Fitting a nanobody to a YkvA family protein

How does a binder settle on a surface where oily side chains lie among acids and arginines? It has to cover the nonpolar parts while leaving each charge access to water or a polar partner. That is the problem at this site, made of helices and loops, on a YkvA family protein from Thermomicrobia.

Target sequence: MARVRNLDYRGFYELLRDDLAGYRGEFDEVVLLAPDYFRLLTNLLEDARVPRQARLQIAAALAYFVAPYDVEPEEVYGPLGYLDDLFVCTHVVRELRAMLPTEVLEAAWEAEFDLEATTDAVYERTKQRLGERAAGALAYVGLS

Starting nanobody: EVQLVESGGGLVQAGGSLRLSCVASGIPIRRLLLAWYRQPPGNERDWVATIINDITIYADSVKGRFTVSRDNAKNTLYLQMNSLEPEDTATYYCWDSLRDIWGQGTLVTVSS

Predicted starting complex, target first:
Amino acid sequence: MARVRNLDYRGFYELLRDDLAGYRGEFDEVVLLAPDYFRLLTNLLEDARVPRQARLQIAAALAYFVAPYDVEPEEVYGPLGYLDDLFVCTHVVRELRAMLPTEVLEAAWEAEFDLEATTDAVYERTKQRLGERAAGALAYVGLS
Amino acid sequence: EVQLVESGGGLVQAGGSLRLSCVASGIPIRRLLLAWYRQPPGNERDWVATIINDITIYADSVKGRFTVSRDNAKNTLYLQMNSLEPEDTATYYCWDSLRDIWGQGTLVTVSS
Repeated sequence: MARVRNLDYRGFYELLRDDLAGYRGEFDEVVLLAPDYFRLLTNLLEDARVPRQARLQIAAALAYFVAPYDVEPEEVYGPLGYLDDLFVCTHVVRELRAMLPTEVLEAAWEAEFDLEATTDAVYERTKQRLGERAAGALAYVGLS
Repeated sequence: EVQLVESGGGLVQAGGSLRLSCVASGIPIRRLLLAWYRQPPGNERDWVATIINDITIYADSVKGRFTVSRDNAKNTLYLQMNSLEPEDTATYYCWDSLRDIWGQGTLVTVSS
């Protein structure tokens, strides 16, 4: 049973704390935003105002999030494993800004920090950290 | 325009306590994505703790000894450090990860 399937918003932060246990060294702070983006996307899937083509993109990003936990549990260890998830998620959220009213996106966002600025910052940092692998992450889920 | 200023560092004996402060200016502190880092002498910066949406997450080495809190009225982030060990000796920084803004740091020295 995949651990992510049973997580609520708070439980995802606790999973991240477990992944950080015993970790020594530098990690990218943006990985701590993974629960916020996971929650954003799941809230959007439940919102009747979200049209079908947007739902397909959201579902692809969520499938990317859960795949490592379902198939290879070793990949859920270590905080850097979330960089490509965040890149895919923020790519989708940036595309959704052209497809959805701002009100719909903001209603799904549960954090106090600004959605637009945070998404742009996370997108750029994860893209930079992934380098050439960024295109591969999008191609894997059918978003390229 | 967004500035972070740490204070409260000093010399303390092993087993002692200190409380560090990080005062934010230019924006309400609850809108910042803040973390505490530390840099031991001659070493790289290590993550200590993060506060996100009032959820606090700690490095394993400080869990149970350090507590992060935030006072929105004073625009200040705190790090309460208890049961200090010589290995906690470092310059402590607060960091706004969204804007990549660091404070100047405050030195904590824990003597045996």

All structures and outcomes here come from computation, not from laboratory measurement. Residues are numbered sequentially along each chain, without an antibody numbering scheme. Each round mutates the working design, the best binder so far, and is compared with it.

True or false: A35N/L98K strengthens predicted binding to the target. False; predicted binding gets far weaker. In the working design, A35 in CDR1 grazes target E29, and L98 in CDR3 rests against target T118. The variant cannot be placed reliably, so its contacts are unknown. Lysine may be a poor substitute at a nonpolar contact, but either mutation could be responsible.

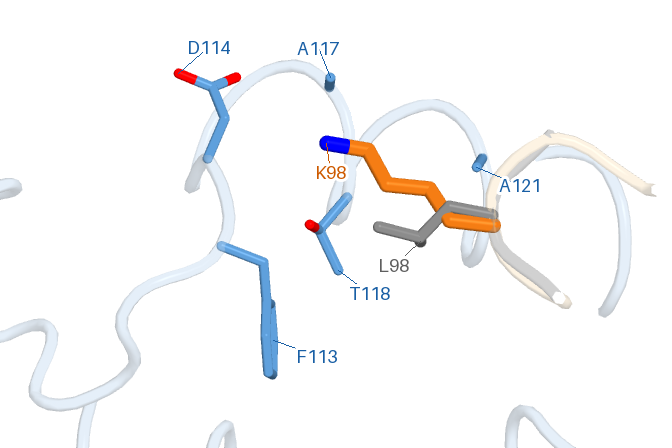
L98K is overlaid on the earlier pose near target T118 and A121, with the old side chain gray, the new one orange and target residues blue. In every panel, a dashed line is a polar contact in that particular model; only those that persist from model to model count as bonds in the text.

What does R30H/L98S do to the modelled strength of the complex? It weakens it greatly, leaving no dependable pose. The mutations remove the CDR1 arginine lying against target E112 and the leucine on target T118. Small, polar serine plausibly cannot replace that leucine's packing, though its effect is not isolated.

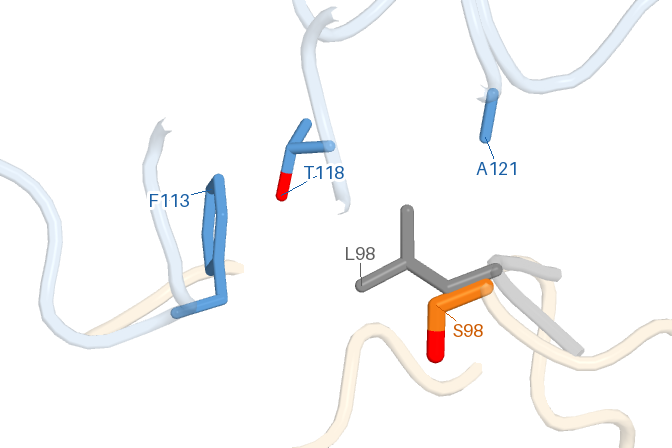
L98S is overlaid on the earlier pose beside target F113, T118 and A121.

What does N53G/I55R, in CDR2, do to predicted affinity? It leaves it about the same, and the pair is not kept. Binder N53 hydrogen-bonds to target Y9, D36 and the E112 backbone and touches A111, whereas glycine only brushes F113. Binder position 55 trades packing against target Y13 for a salt bridge with D36, and binder I52 also leaves Y13. The new bridge may offset these losses.

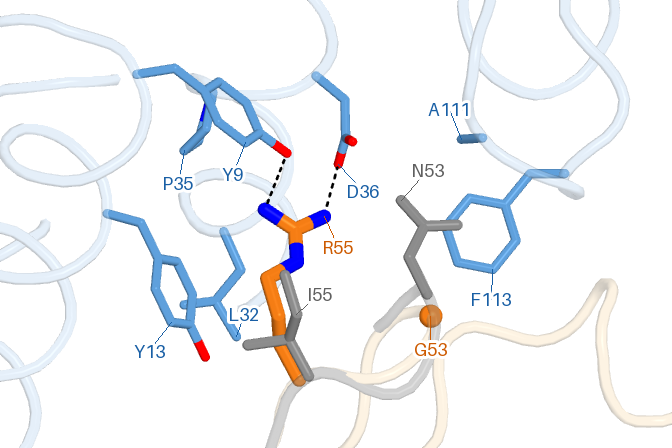
N53G and I55R appear with target Y9, Y13, D36 and F113.

Is the R30M/L33I variant predicted to hold the target more tightly? Seemingly not; its computed grip loosens sharply, and no convincing pose emerges. Beforehand, binder R30 meets target E112, and binder L33, also in CDR1, sits against target L33 and F113. Losing the charge or reshaping the nonpolar contact could matter, but the contacts do not settle which.

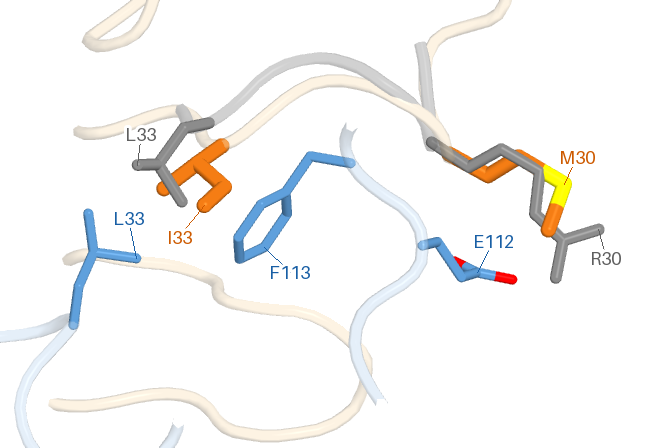
R30M and L33I are overlaid on the earlier pose near target L33, E112 and F113.

If the binder carried T50P/L98D, would its predicted binding get stronger? No, it would weaken greatly, with no reliable placement. Binder T50 in CDR2 hydrogen-bonds to target E29 and lies against target L32. Proline lacks the hydroxyl and constrains the backbone, while aspartate puts a charge where leucine meets target T118. Both are plausible costs.

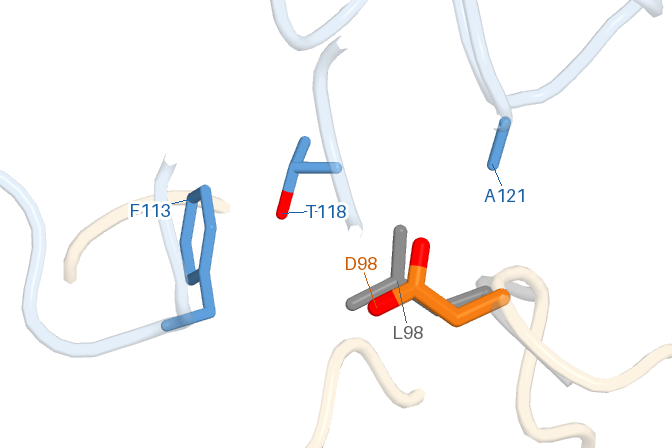
L98D is overlaid on the earlier pose beside target F113, T118 and A121.

Does A35S/I55R/S97V tend to improve or spoil binding? It is predicted to improve it, and this becomes the working design. Binder S35 turns alanine's faint contact with target E29 into a hydrogen bond. Where isoleucine only packs against target Y13, binder R55 hydrogen-bonds to it and forms a salt bridge with target D36, although it approaches the like charge of target R17.

Binder V97 in CDR3 keeps serine's contact with target E29 and its backbone hydrogen bond to target R125. Elsewhere, binder I52 shifts from target Y13 to L33, and binder N53 loses its bond to target Y9. Better pairing of the target's acids may explain the gain, but the credit belongs to the mutations together.

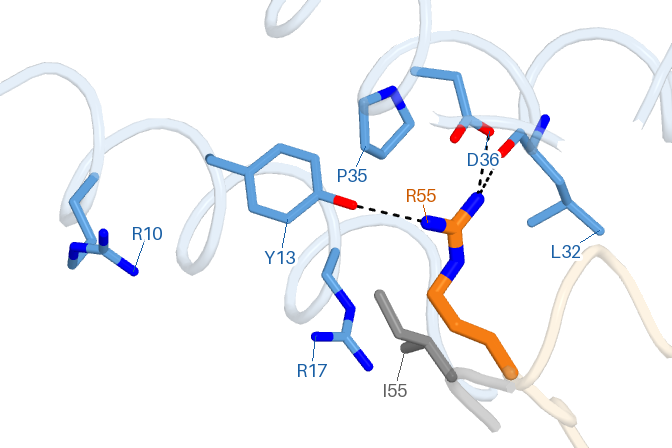
I55R is shown among target Y13, R17, P35 and D36.

True or false: R55Q/L98I strengthens modelled binding. False; it is essentially unchanged, so the working design stays. Binder Q55 simply rests on target Y13, giving up the D36 bridge but also the repulsion from R17, which may balance out. Binder I98 keeps target T118 and adds A117, suggesting that a similar aliphatic side chain fits. The salt bridge to target E112 passes from binder R30 to R70.

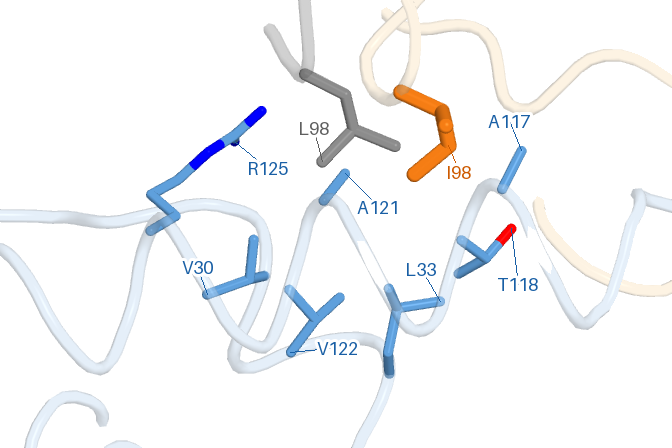
L98I is shown with target A117, T118, A121 and R125.

What does L32N/I52L do to the computed strength of the complex? It weakens it severely. Binder L32 in CDR1 skims target F113, while asparagine makes no lasting contact. Binder L52 touches target L32, L33 and F113, just as isoleucine does. However, binder L33 loses target L33, and binder N53 loses its hydrogen bond to target D36, so the mutations may act by disturbing their neighbors in the loops.

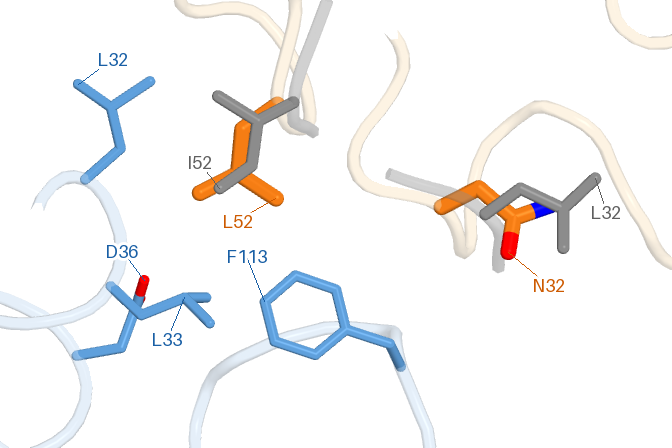
Binder mutations L32N and I52L appear with target L32, L33, D36 and F113.

What does I57S/L98Y do to predicted affinity? It reduces it greatly, and the binder finds no trustworthy pose. Binder I57 in CDR2 lightly touches target L20 and L32, and serine offers these leucines less nonpolar surface. Tyrosine at binder position 98 may also be too bulky beside target T118.

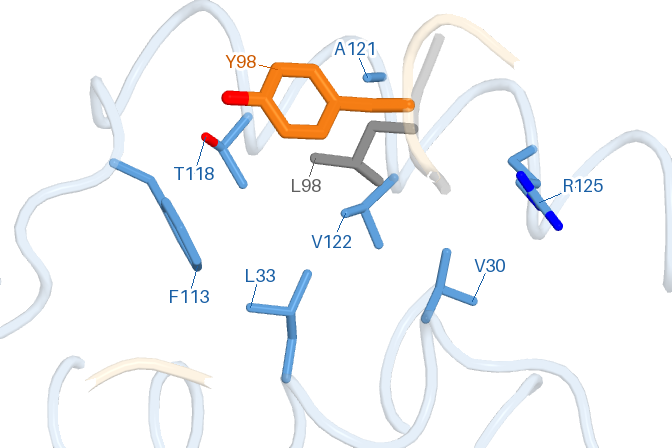
L98Y is overlaid on the earlier pose near target V30, L33, T118 and V122.

Is the I57S/L98D variant expected to hold on more tightly? Seemingly not; its modelled grip is far looser, again without a settled pose. The same nonpolar side chains facing target L20, L32 and T118 are removed. I57S recurs, but L98D also appears in an earlier large loss, so neither can be singled out.

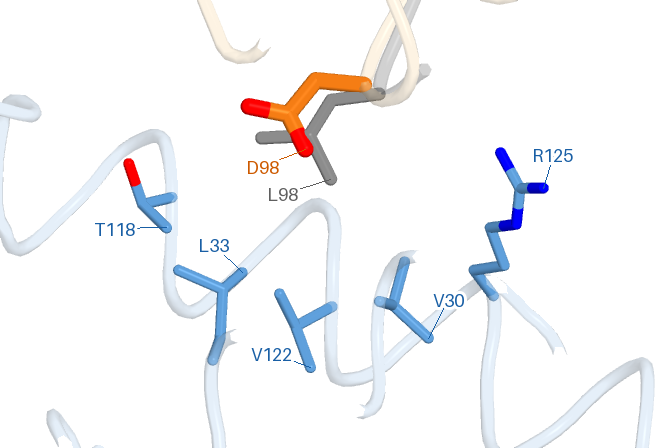
L98D is overlaid on the earlier pose near target T118, V122 and R125.

If the binder carried R31K/I57Y, would its predicted binding get stronger? Yes, it would, and both mutations are carried forward. Binder position 31 in CDR1 only grazes target E112 and F113, whether arginine or lysine. Binder Y57, however, packs against target L20, Y23 and L32, a patch that isoleucine hardly reaches. The broad ring is the likelier source of the gain, though it is not tested alone.

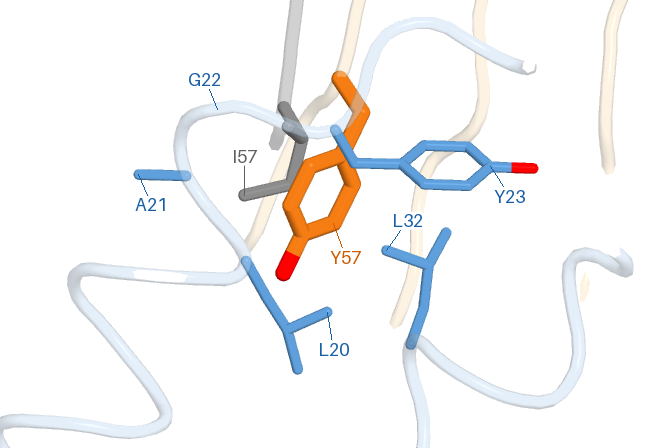
I57Y is shown with target L20, A21, Y23 and L32.

Does L33V/W95R tend to improve or spoil binding? The prediction is an improvement, and the pair joins the working design. Binder W95 in CDR3 merely lies against target E29, whereas arginine forms a salt bridge with it, despite the nearby positive charge of target R125. The shorter binder V33 keeps target F113 but loses target L33. Binder framework residue W47 gains contact with E29, and binder L98 loses target A121. Charge pairing plausibly outweighs the lost packing, although valine's share is unknown.

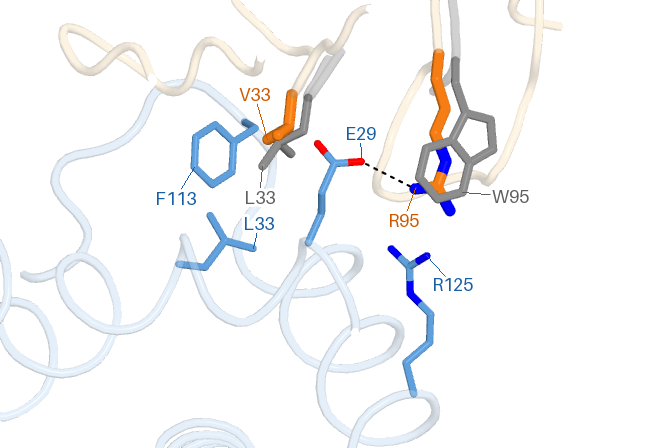
W95R and L33V appear with target E29, L33, F113 and R125.

True or false: R30G/Y57F strengthens predicted binding. False; it stays about level, and neither mutation is kept. Binder F57 covers target L20, A21 and L32, as tyrosine now does, suggesting that the ring matters more than its hydroxyl. Glycine gives up binder R30's salt bridge with target E112, but binder R70 takes it over, perhaps compensating. This tolerance hints that losing R30 does not by itself explain the earlier losses involving that position.

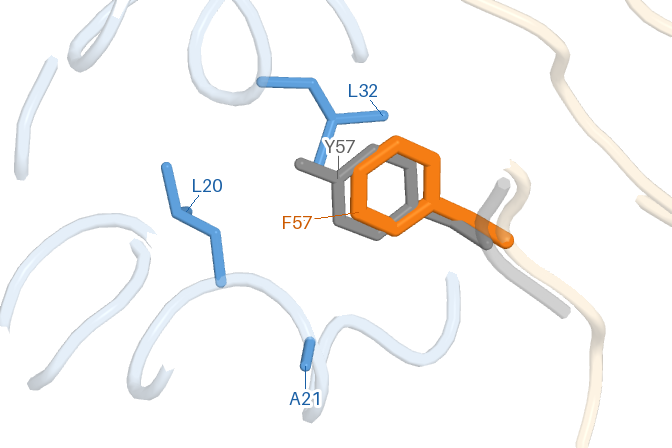
Y57F is shown against target L20, A21 and L32.

What does Y57Q/R95D do to the modelled strength of the complex? It weakens it drastically, with no credible pose. Glutamine removes the ring covering target L20, A21 and L32, while aspartate replaces target E29's positive partner with a like charge. Lost packing and repulsion could both contribute.

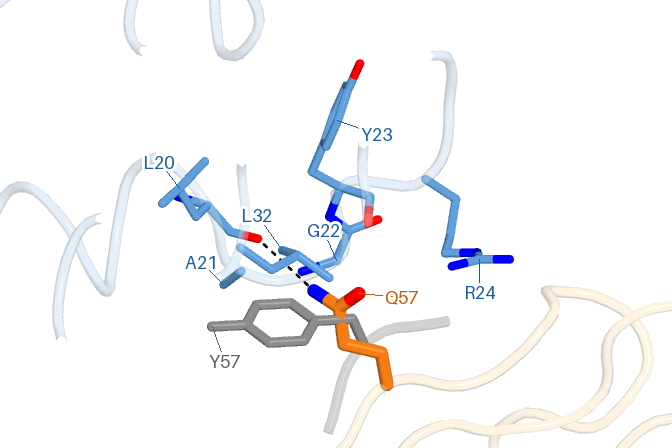
Y57Q is shown with target L20, A21, Y23 and L32.

What does T50Q/N53G/R55L do to predicted affinity? It reduces it steeply, and the binder's placement becomes uncertain. In the working design, T50 hydrogen-bonds to target E29, while N53 and R55 both engage target D36. Glycine and leucine cannot supply those side-chain bonds to D36, whereas the earlier neutral variants with N53G or R55Q each retain the other polar residue. Stripping both may be too much, or the longer glutamine may fit poorly beside E29.

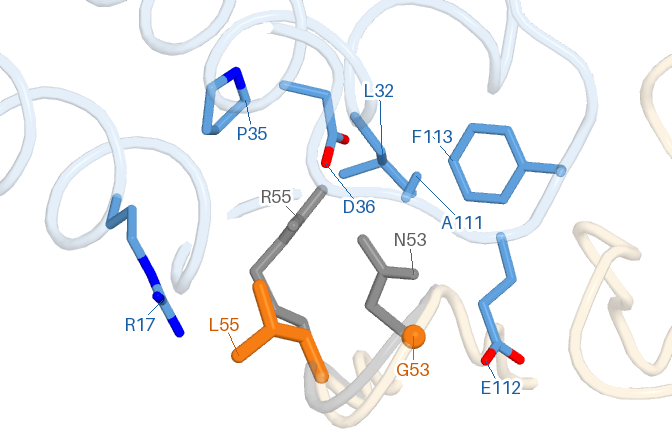
N53G and R55L are overlaid on the earlier pose near target R17, P35, D36 and A111.

The best design overall carries R31K/L33V/A35S/I55R/I57Y/W95R/S97V. It is predicted to bind far better than the starting nanobody, with a confidently modelled interface.

Final sequence: EVQLVESGGGLVQAGGSLRLSCVASGIPIRKLVLSWYRQPPGNERDWVATIINDRTYYADSVKGRFTVSRDNAKNTLYLQMNSLEPEDTATYYCRDVLRDIWGQGTLVTVSS

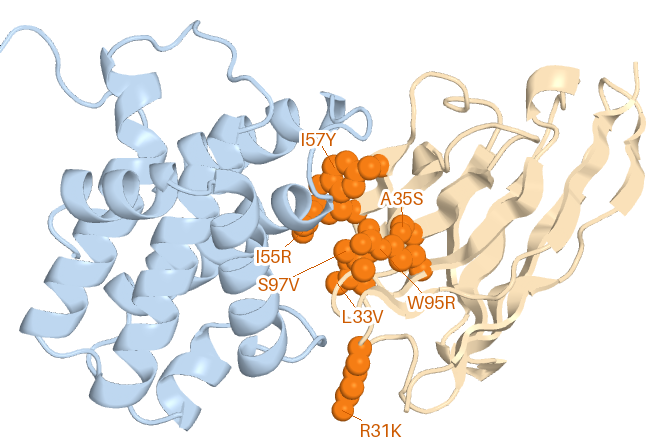
The final complex has the target in pale blue and the binder in pale orange, with side chains that differ from the start as orange spheres.

What does this target want from a binder? The predictions favor polar partners for its acids. Target E29 takes hydrogen bonds from binder S35, Y37 and T50 and a salt bridge from R95. Target D36 pairs with binder N53 and R55, although a variant with glutamine at 55 does about as well. Target E112 can pair with either binder R30 or R70.

Around these charges, the predictions favor fitted nonpolar packing: an aromatic ring at binder position 57 over target L20 and L32, binder I52 and V33 against target F113, and leucine or isoleucine at binder position 98 against target T118. Binder W47 and V97 add packing around target E29.

Because the mutations always come in combinations, the cautions are inferences. The predictions disfavor variants with charged, small polar or aromatic residues at binder position 98, serine or glutamine at 57, an acid at 95, or proline or glutamine at 50. They also argue against the pairs L32N/I52L and R30M/L33I, and against leaving target D36 without a polar partner.